Target, a MarR family protein from Streptomyces: MSTEQVGTLIHDTELLASCRVVGVHMLLCPQPQTAVQLSKDLGMDRLTVTNALKTLEPRGLVSKDQNGLWIGKPSEPAE

Starting antibody Fv, each chain numbered sequentially: VH: EVKLVESGGGLVAPGGSLKLSCAASGFDVEDYFFSWVRQTPEKRLEWVAYITDDEDETYYPDTVKGRFTISRDNAKNTLYLQMSSLKSEDTAIYYCIRWESNRLYWGQGTTLTVSS VL: DVLMTQTPLSLPVSLGDQASISCRSSQTLLDKYGFTYLEWYLQKPGQSPKLLIYRVSNRASGVPDRFSGSGSGTDFTLKISRVEAEDLGVYYCFQLSQRPNTFGGGTKLEIK

The predicted pose of the binder on its target:
């Protein structure tokens, strides 16, 4: 995960601030998690979190796995 | 504080119907994933229903698909398992489970017996 | 369907022994996102199952560090470094990488 990817997201003024916060969280913590857990971790209303995730999904920043958990999709690490 | 209490089990003839309830306290059911898992008399564990935390997407194995329906009633803070066309192989203890990525809460179970 | 095979079916031990339980899946549990959803549960007599390990190797809250999980692909292991009386019961593995989600047949940990 690069500083550039975080910076691009934080400065994307076409996204709501809540979307940018959720997006950065998922770049930093990409493991499978629920909207309720994100709501608790970020102090953010669960509907706001769910809407942010659904906004980020078509941008390729998050995906929903086969169990309905949200996973982050940071830039592929160099290897 | 998190509690799940199943009820509604009993003895049912083959082909019958029964609705199990799972009363929740300490949290709102609308926010969480849930599943039903059953344990047969032979002690095998079988997943039978799953409901997601948004859009209430539901999933079932083929063994119960079309016969079982998981649902939630947010006003009553209760999960349900509606079962129809019951067979003897549906005899089991049925557990309601609140699922989270790193935590699960199991109810105490309610027993269904399908017998003539 | 993914068949989950546990060995042994019964594992007699003395208290303080190390115990090792194997779970093998008929198909890889590694999903397309790089995660493996393999869990371990303990069911004590008269109780509902309790989660011990999730995603192969992560201990659930309140689970002592004498429990450890390992493995990948199709082969998974639960180890207990020093068995205590509270550890006795039936252990189940469970996969939710693929639907239908399936359990192993169980391993009974019991005193010699």
């Amino acid at each position: 995960m690069s500083t550039e990817q975080v910076g691009t997201l934080i400065h994307d003024t076409e996204l709501l601030a809540s979307c940018r916060v959720v997006g950065v969280h998922m770049l930093l913590c990409p493991q499978p998690q629920t909207a309720v857990q994100l709501s608790k971790d970020l102090g953010m209303d669960r509907l706001t979190v769910t809407n942010a995730l659904k906004t980020l999904e078509p941008r390729g920043l998050v995906s929903k796995d086969q169990n309905g958990l949200w996973i982050g999709k940071p830039s592929e690490p160099a290897e | 504080e998190v509690k799940l209490v199943e009820s509604g089990g009993g003895l049912v003839a083959p082909g019958g119907s029964l609705k199990l309830s799972c009363a929740a306290s300490g949290f709102d059911v609308e926010d969480y994933f849930f599943s039903w898992v059953r344990q047969t008399p032979e002690k095998r564990l079988e997943w039978v229903a799953y409901i997601t935390d948004d859009e209430d997407e539901t999933y079932y194995p083929d063994t119960v698909k079309g016969r079982f329906t998981i649902s939630r009633d947010n006003a009553k803070n209760t999960l349900y398992l509606q079962m129809s066309s019951l067979k003897s192989e549906d005899t089991a203890i049925y557990y309601c489970i609140r699922w989270e990525s790193n935590r699960l809460y199991w109810g105490q179970g309610t027993t269904l017996t399908v017998s003539s | 369907d993914v068949l989950m095979t546990q060995t042994p079916l019964s594992l007699p031990v003395s208290l303080g022994d190390q115990a090792s339980i194997s779970c093998r899946s008929s198909q890889t549990l590694l999903d397309k996102y790089g995660f493996t959803y393999l869990e371990w549960y303990l069911q004590k007599p008269g109780q509902s199952p309790k989660l011990l390990i999730y995603r192969v190797s992560n201990r659930a809250s309140g689970v002592p560090d004498r429990f450890s999980g390992s493995g990948s692909g199709t082969d998974f292991t639960l180890k207990i470094s020093r068995v205590e009386a509270e550890d006795l019961g039936v252990y189940y593995c469970f996969q939710l990488s693929q639907r239908p989600n399936t359990f192993g047949g169980g391993t009974k940990l019991e005193i010699k």

All structures and effects on binding were predicted by a model, and none was measured.

## Variant 1

With heavy D53W, light R55M and light L96S, predicted affinity fell sharply. In the parent, heavy Asp53 grazed target Thr34, Ala35 and Arg46, light Arg55 rested on target Pro32, and light Leu96 on target Asn67. The variant could not be placed reliably, leaving the cause unresolved.

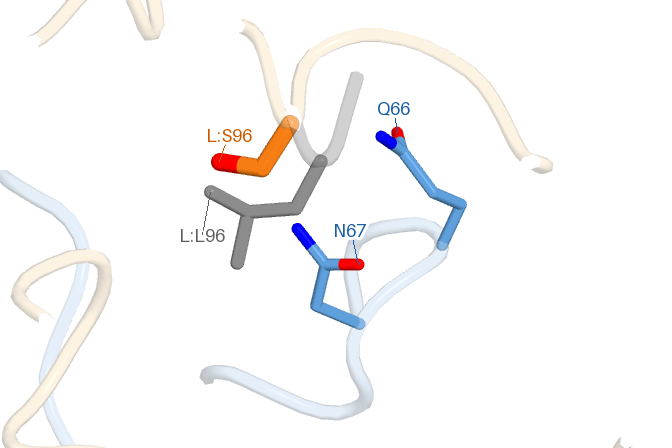
Light L96S near target Gln66 and Asn67, with the old side chain gray, the new one orange and target residues blue. In every panel, a dashed line is a polar contact in that particular model; the text follows the consensus of the predictions, so the two can differ.

## Variant 2

Heavy F33Y and D53G were expected to reduce affinity. Heavy Tyr33 kept the packing on target Thr34 and Gly68 and added a hydrogen bond to the Gly68 backbone, while heavy Gly53 made no stable contact. Losses elsewhere, including the salt bridge from heavy Asp54 to target Lys54, may have outweighed that bond, perhaps because glycine loosened CDR-H2.

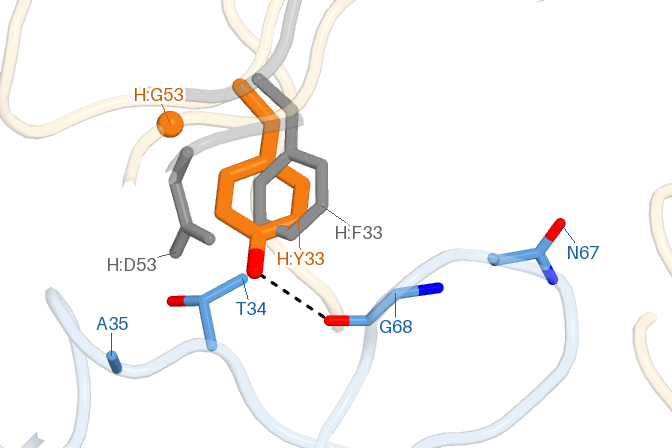
Heavy F33Y and D53G with target Thr34, Ala35, Asn67 and Gly68.

## Variant 3

Light Y33H and R99K improved the modelled interface, and this variant became the parent. In CDR-L1, His33 retained the packing on target Asp65 and Ile71 but not Ser63. In CDR-L3, Lys99 hydrogen-bonded to target Asn67, whereas arginine had reached the Gln66 backbone. Light Asp31 also no longer lay close to target Asp65, so reduced charge repulsion may have contributed.

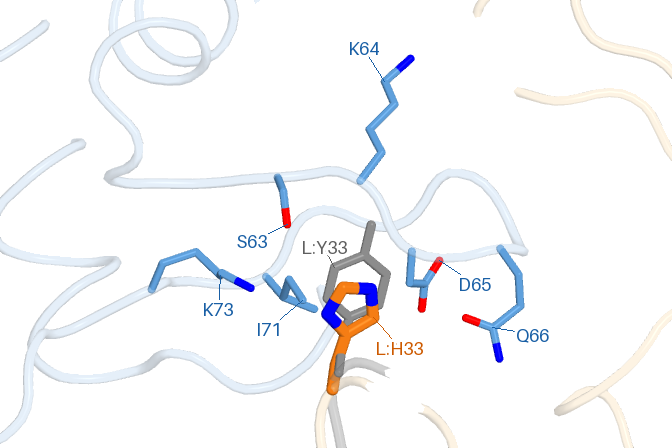
Light Y33H beside target Ser63, Asp65, Ile71 and their neighbours.

## Variant 4

Computed binding went down steeply with heavy F33K, heavy Y50K and light Y37A. In the parent, heavy Phe33 covered target Thr34, Gly68 and Leu69, heavy Tyr50 hydrogen-bonded to the target Asn67 backbone, and light Tyr37 to target Asp65. No dependable complex emerged, plausibly because flexible, charged lysines and a small alanine could not stand in for these rings.

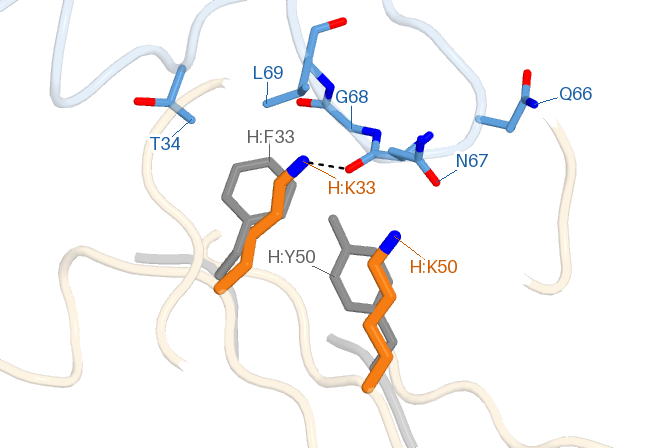
Heavy F33K and Y50K with target Thr34 and Gln66 to Leu69.

## Variant 5

Heavy Y59D and R103I left predicted affinity essentially unchanged and were not retained. Heavy Tyr59 had only brushed target Gln66, and neither heavy Arg103 nor the new side chains engaged the target steadily. Heavy Glu100 gained packing on target Val36, while light Lys99 lost its hydrogen bond to target Asn67.

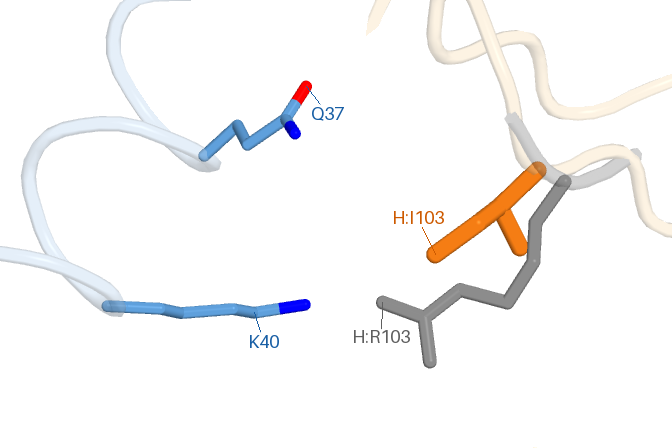
Heavy R103I with target Gln37 and Lys40.

## Variant 6

On combining heavy Y32M, light F35Y and light K99Y, the modelled interface deteriorated severely. Previously, heavy Tyr32 had lain against target Val36, light Phe35 against target Gln31, Pro32 and Ile71, and light Lys99 had bonded to target Asn67. Without a trustworthy structure for the variant, the loss could not be traced to any one replacement.

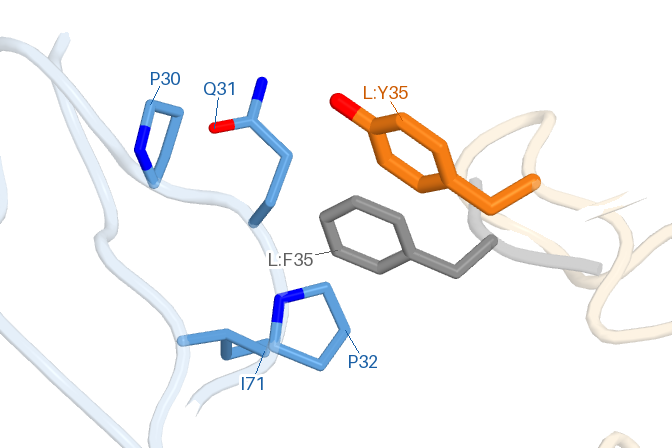
Light F35Y, laid onto the parent's pose, with target Pro30, Gln31, Pro32 and Ile71.

## Variant 7

Heavy Y50Q with light F35R was expected to reduce affinity greatly. Heavy Gln50 scarcely reached target Asn67, losing the tyrosine's packing and hydrogen bond. Light Arg35 still met target Ile71 but exchanged packing on Gln31 and Pro32 for hydrogen bonds to the Pro30 and Gly72 backbones. CDR-H1 also lost packing on target Val36 and Arg46. The new polar bonds apparently could not repay these losses.

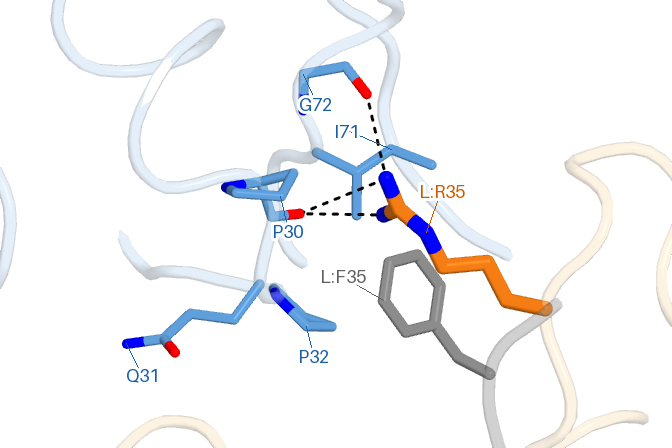
Light F35R among target Pro30 to Pro32, Ile71 and Gly72.

## Variant 8

Computed binding held level with heavy Y50F, light F35L and light L96H, so the parent stayed. Heavy Phe50 lost the hydrogen bond and most contact with target Asn67, whereas light His96 added a hydrogen bond to that residue, possibly compensating. Light Leu35 still covered target Pro32 and Ile71, suggesting that an aliphatic side chain could serve this nonpolar patch.

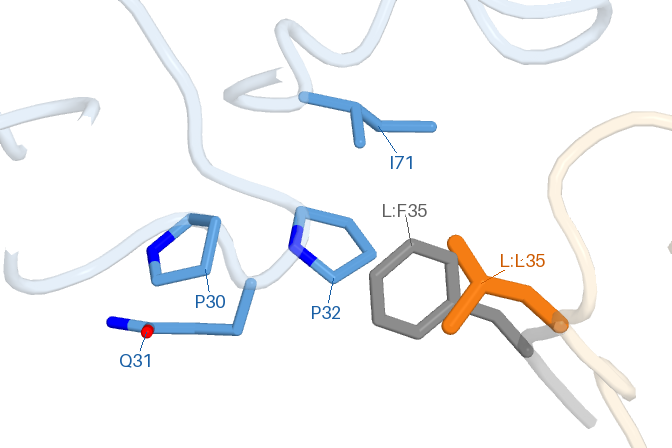
Light F35L with target Pro30 to Pro32 and Ile71.

## Variant 9

Heavy S101D and light L96Y made no appreciable difference to predicted affinity and were dropped. Heavy Ser101 had skimmed target Pro32 to Thr34, and the aspartate instead leaned on Gln37. Light Tyr96 preserved leucine's contacts with target Asn67, including a hydrogen bond made through its own backbone, which requires no particular side chain.

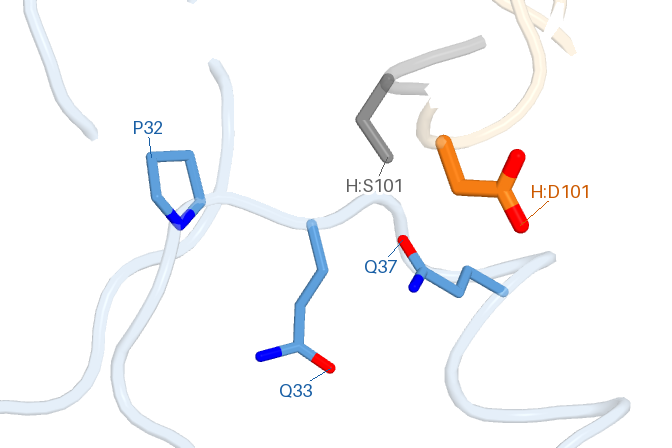
Heavy S101D near target Pro32, Gln33 and Gln37.

## Variant 10

The modelled interface was about as good with heavy R103K and light R55L, and the parent was kept. Heavy position 103 remained out of stable contact. Light Leu55 lost target Gln31 but stayed on Pro32, suggesting that the arginine's charge mattered little.

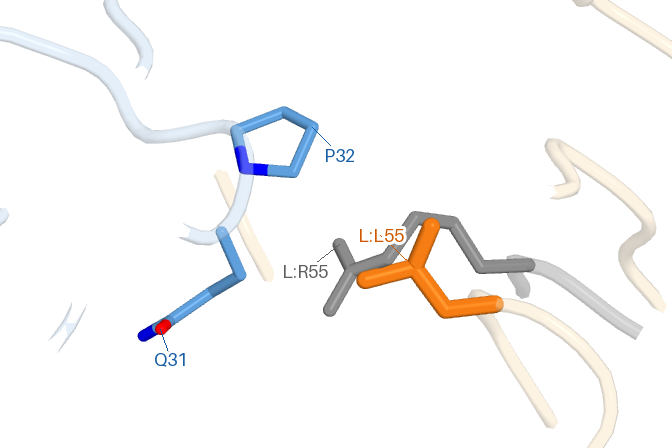
Light R55L beside target Gln31 and Pro32.

## Variant 11

Predicted affinity rose with heavy F33M and light F35Y, and both were carried forward. Heavy Met33 packed on target Gly68, giving up Thr34 and Leu69, while light Tyr35 kept the ring contacts with target Gln31, Pro32 and Ile71. Light Tyr37 gained packing on target Leu69, but light Asp31 again approached target Asp65, and heavy Glu100 lost a salt bridge to target Lys40. These contacts did not readily explain the gain.

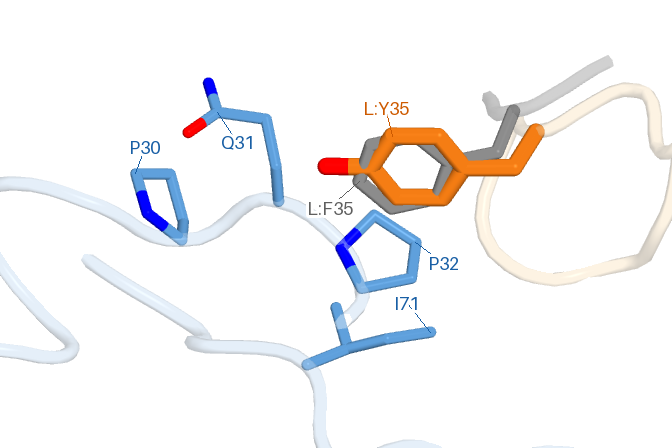
Light F35Y against target Pro30 to Pro32 and Ile71.

## Variant 12

Heavy L104S, light L96A and light Q98A were expected to enhance affinity, giving a new parent. Light Ala96 shed the packing on target Asn67 but kept its backbone hydrogen bond there. The other positions had no steady target contact before or after, so the benefit may have been indirect, perhaps through loop conformation.

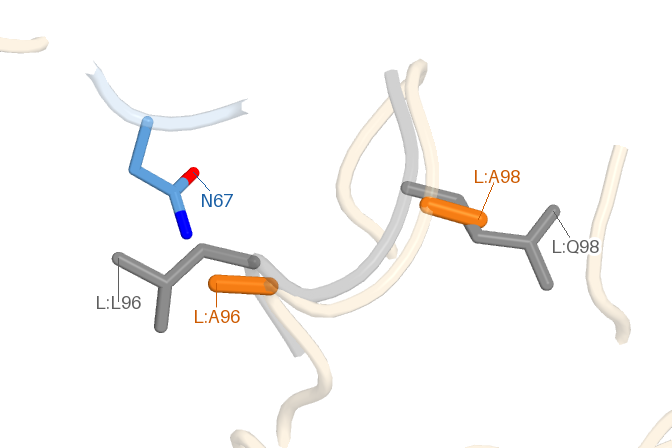
Light L96A and Q98A with target Asn67.

## Variant 13

With heavy R103S and light D31T, computed binding hardly moved, and neither was adopted. Heavy Ser103 lost a marginal contact with target Gln37. Light Thr31 removed the like-charge pairing with target Asp65 but also the hydrogen bond to Gln66, effects that may have cancelled.

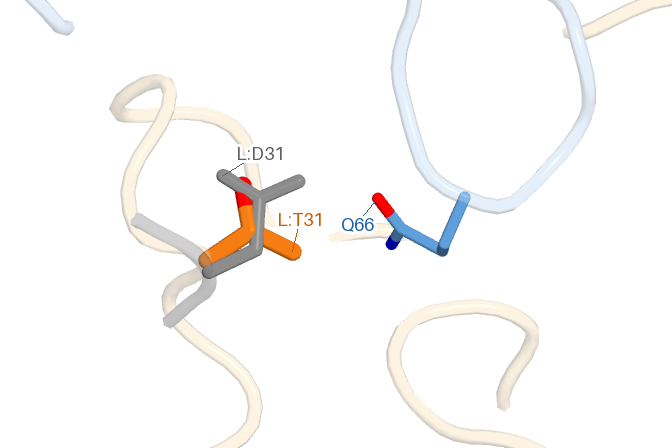
Light D31T near target Gln66.

## Variant 14

Predicted affinity fell with light Y35W, Y37N and K99Y. Light Trp35 extended its packing to target Pro30, but the shorter light Asn37 gave up the hydrogen bond to target Asp65 and packing on Pro32, Asp65 and Leu69. Light Tyr99 lacked lysine's bond to target Asn67, and light Asp31 lost its bond to target Gln66. These losses probably outweighed the added contacts.

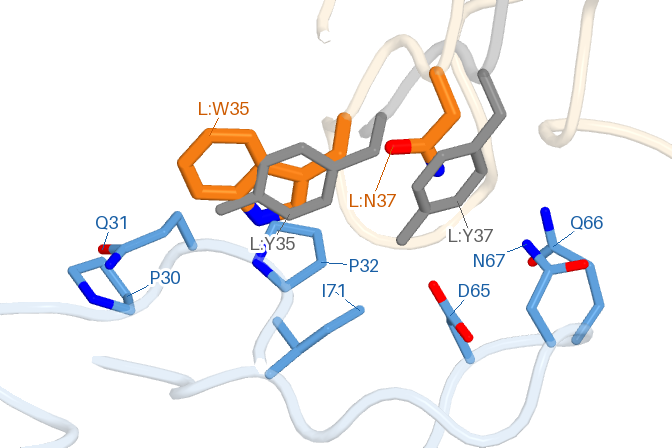
Light Y35W and Y37N with target Pro30 to Pro32, Asp65 to Asn67 and Ile71.

## Variant 15

Light H33M, Y35M and Y37L sent computed binding far down. Light Met33 shifted from target Asp65 to Lys73 while keeping Ile71, and light Met35 held only target Pro32. Light Leu37 made merely glancing contacts and had no hydroxyl for target Asp65. Hydrophobicity alone seemed unable to replace the CDR-L1 rings.

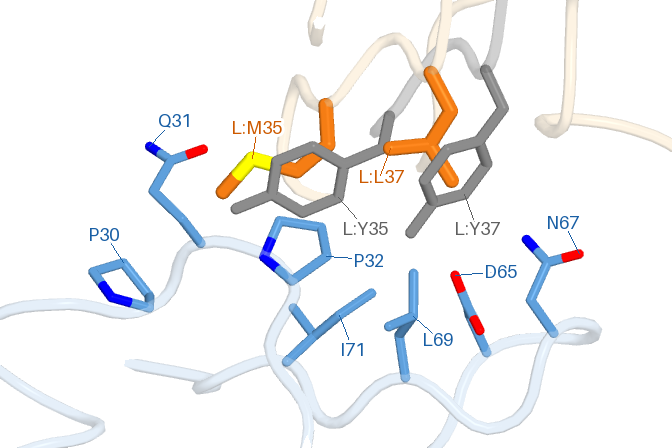
Light Y37L and Y35M with target residues including Pro32, Asp65, Leu69 and Ile71.

## The resulting design

Variant 12 was the best overall, with predicted affinity far above the start. It carried heavy F33M and L104S and light Y33H, F35Y, L96A, Q98A and R99K.

Its sequence: VH: EVKLVESGGGLVAPGGSLKLSCAASGFDVEDYMFSWVRQTPEKRLEWVAYITDDEDETYYPDTVKGRFTISRDNAKNTLYLQMSSLKSEDTAIYYCIRWESNRSYWGQGTTLTVSS VL: DVLMTQTPLSLPVSLGDQASISCRSSQTLLDKHGYTYLEWYLQKPGQSPKLLIYRVSNRASGVPDRFSGSGSGTDFTLKISRVEAEDLGVYYCFQASAKPNTFGGGTKLEIK

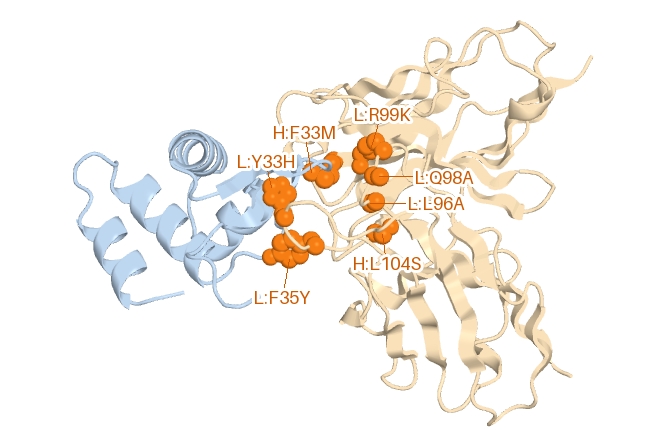
The whole final complex, with the target pale blue, the binder pale orange and side chains that differ from the start as orange spheres.

Because replacements were always combined, preferences at single positions remained inferences. The predictions favored an aromatic CDR-L1: His33 on target Asp65 and Ile71, Tyr35 across target Gln31, Pro32 and Ile71, and Tyr37 both packing and hydrogen-bonding to target Asp65. Target Gln66 and Asn67 suited hydrogen-bond partners, supplied by heavy Tyr50, light Asp31, light Lys99 and the backbone of light positions 96 and 97, with alanine sufficient at 96.

Heavy Met33 and Trp99 provided nonpolar cover around target Gly68 and Leu69, and heavy Tyr32 met target Val36 and Lys40. Acidic heavy Asp31, Asp54 and Glu55, never varied, complemented target Arg46, Lys54 and Lys64. Heavy position 103 appeared tolerant of change. The predictions disfavored combinations that removed light Tyr37, replaced heavy Asp53, or put a positive charge in place of the rings at heavy 33, heavy 50 or light 35.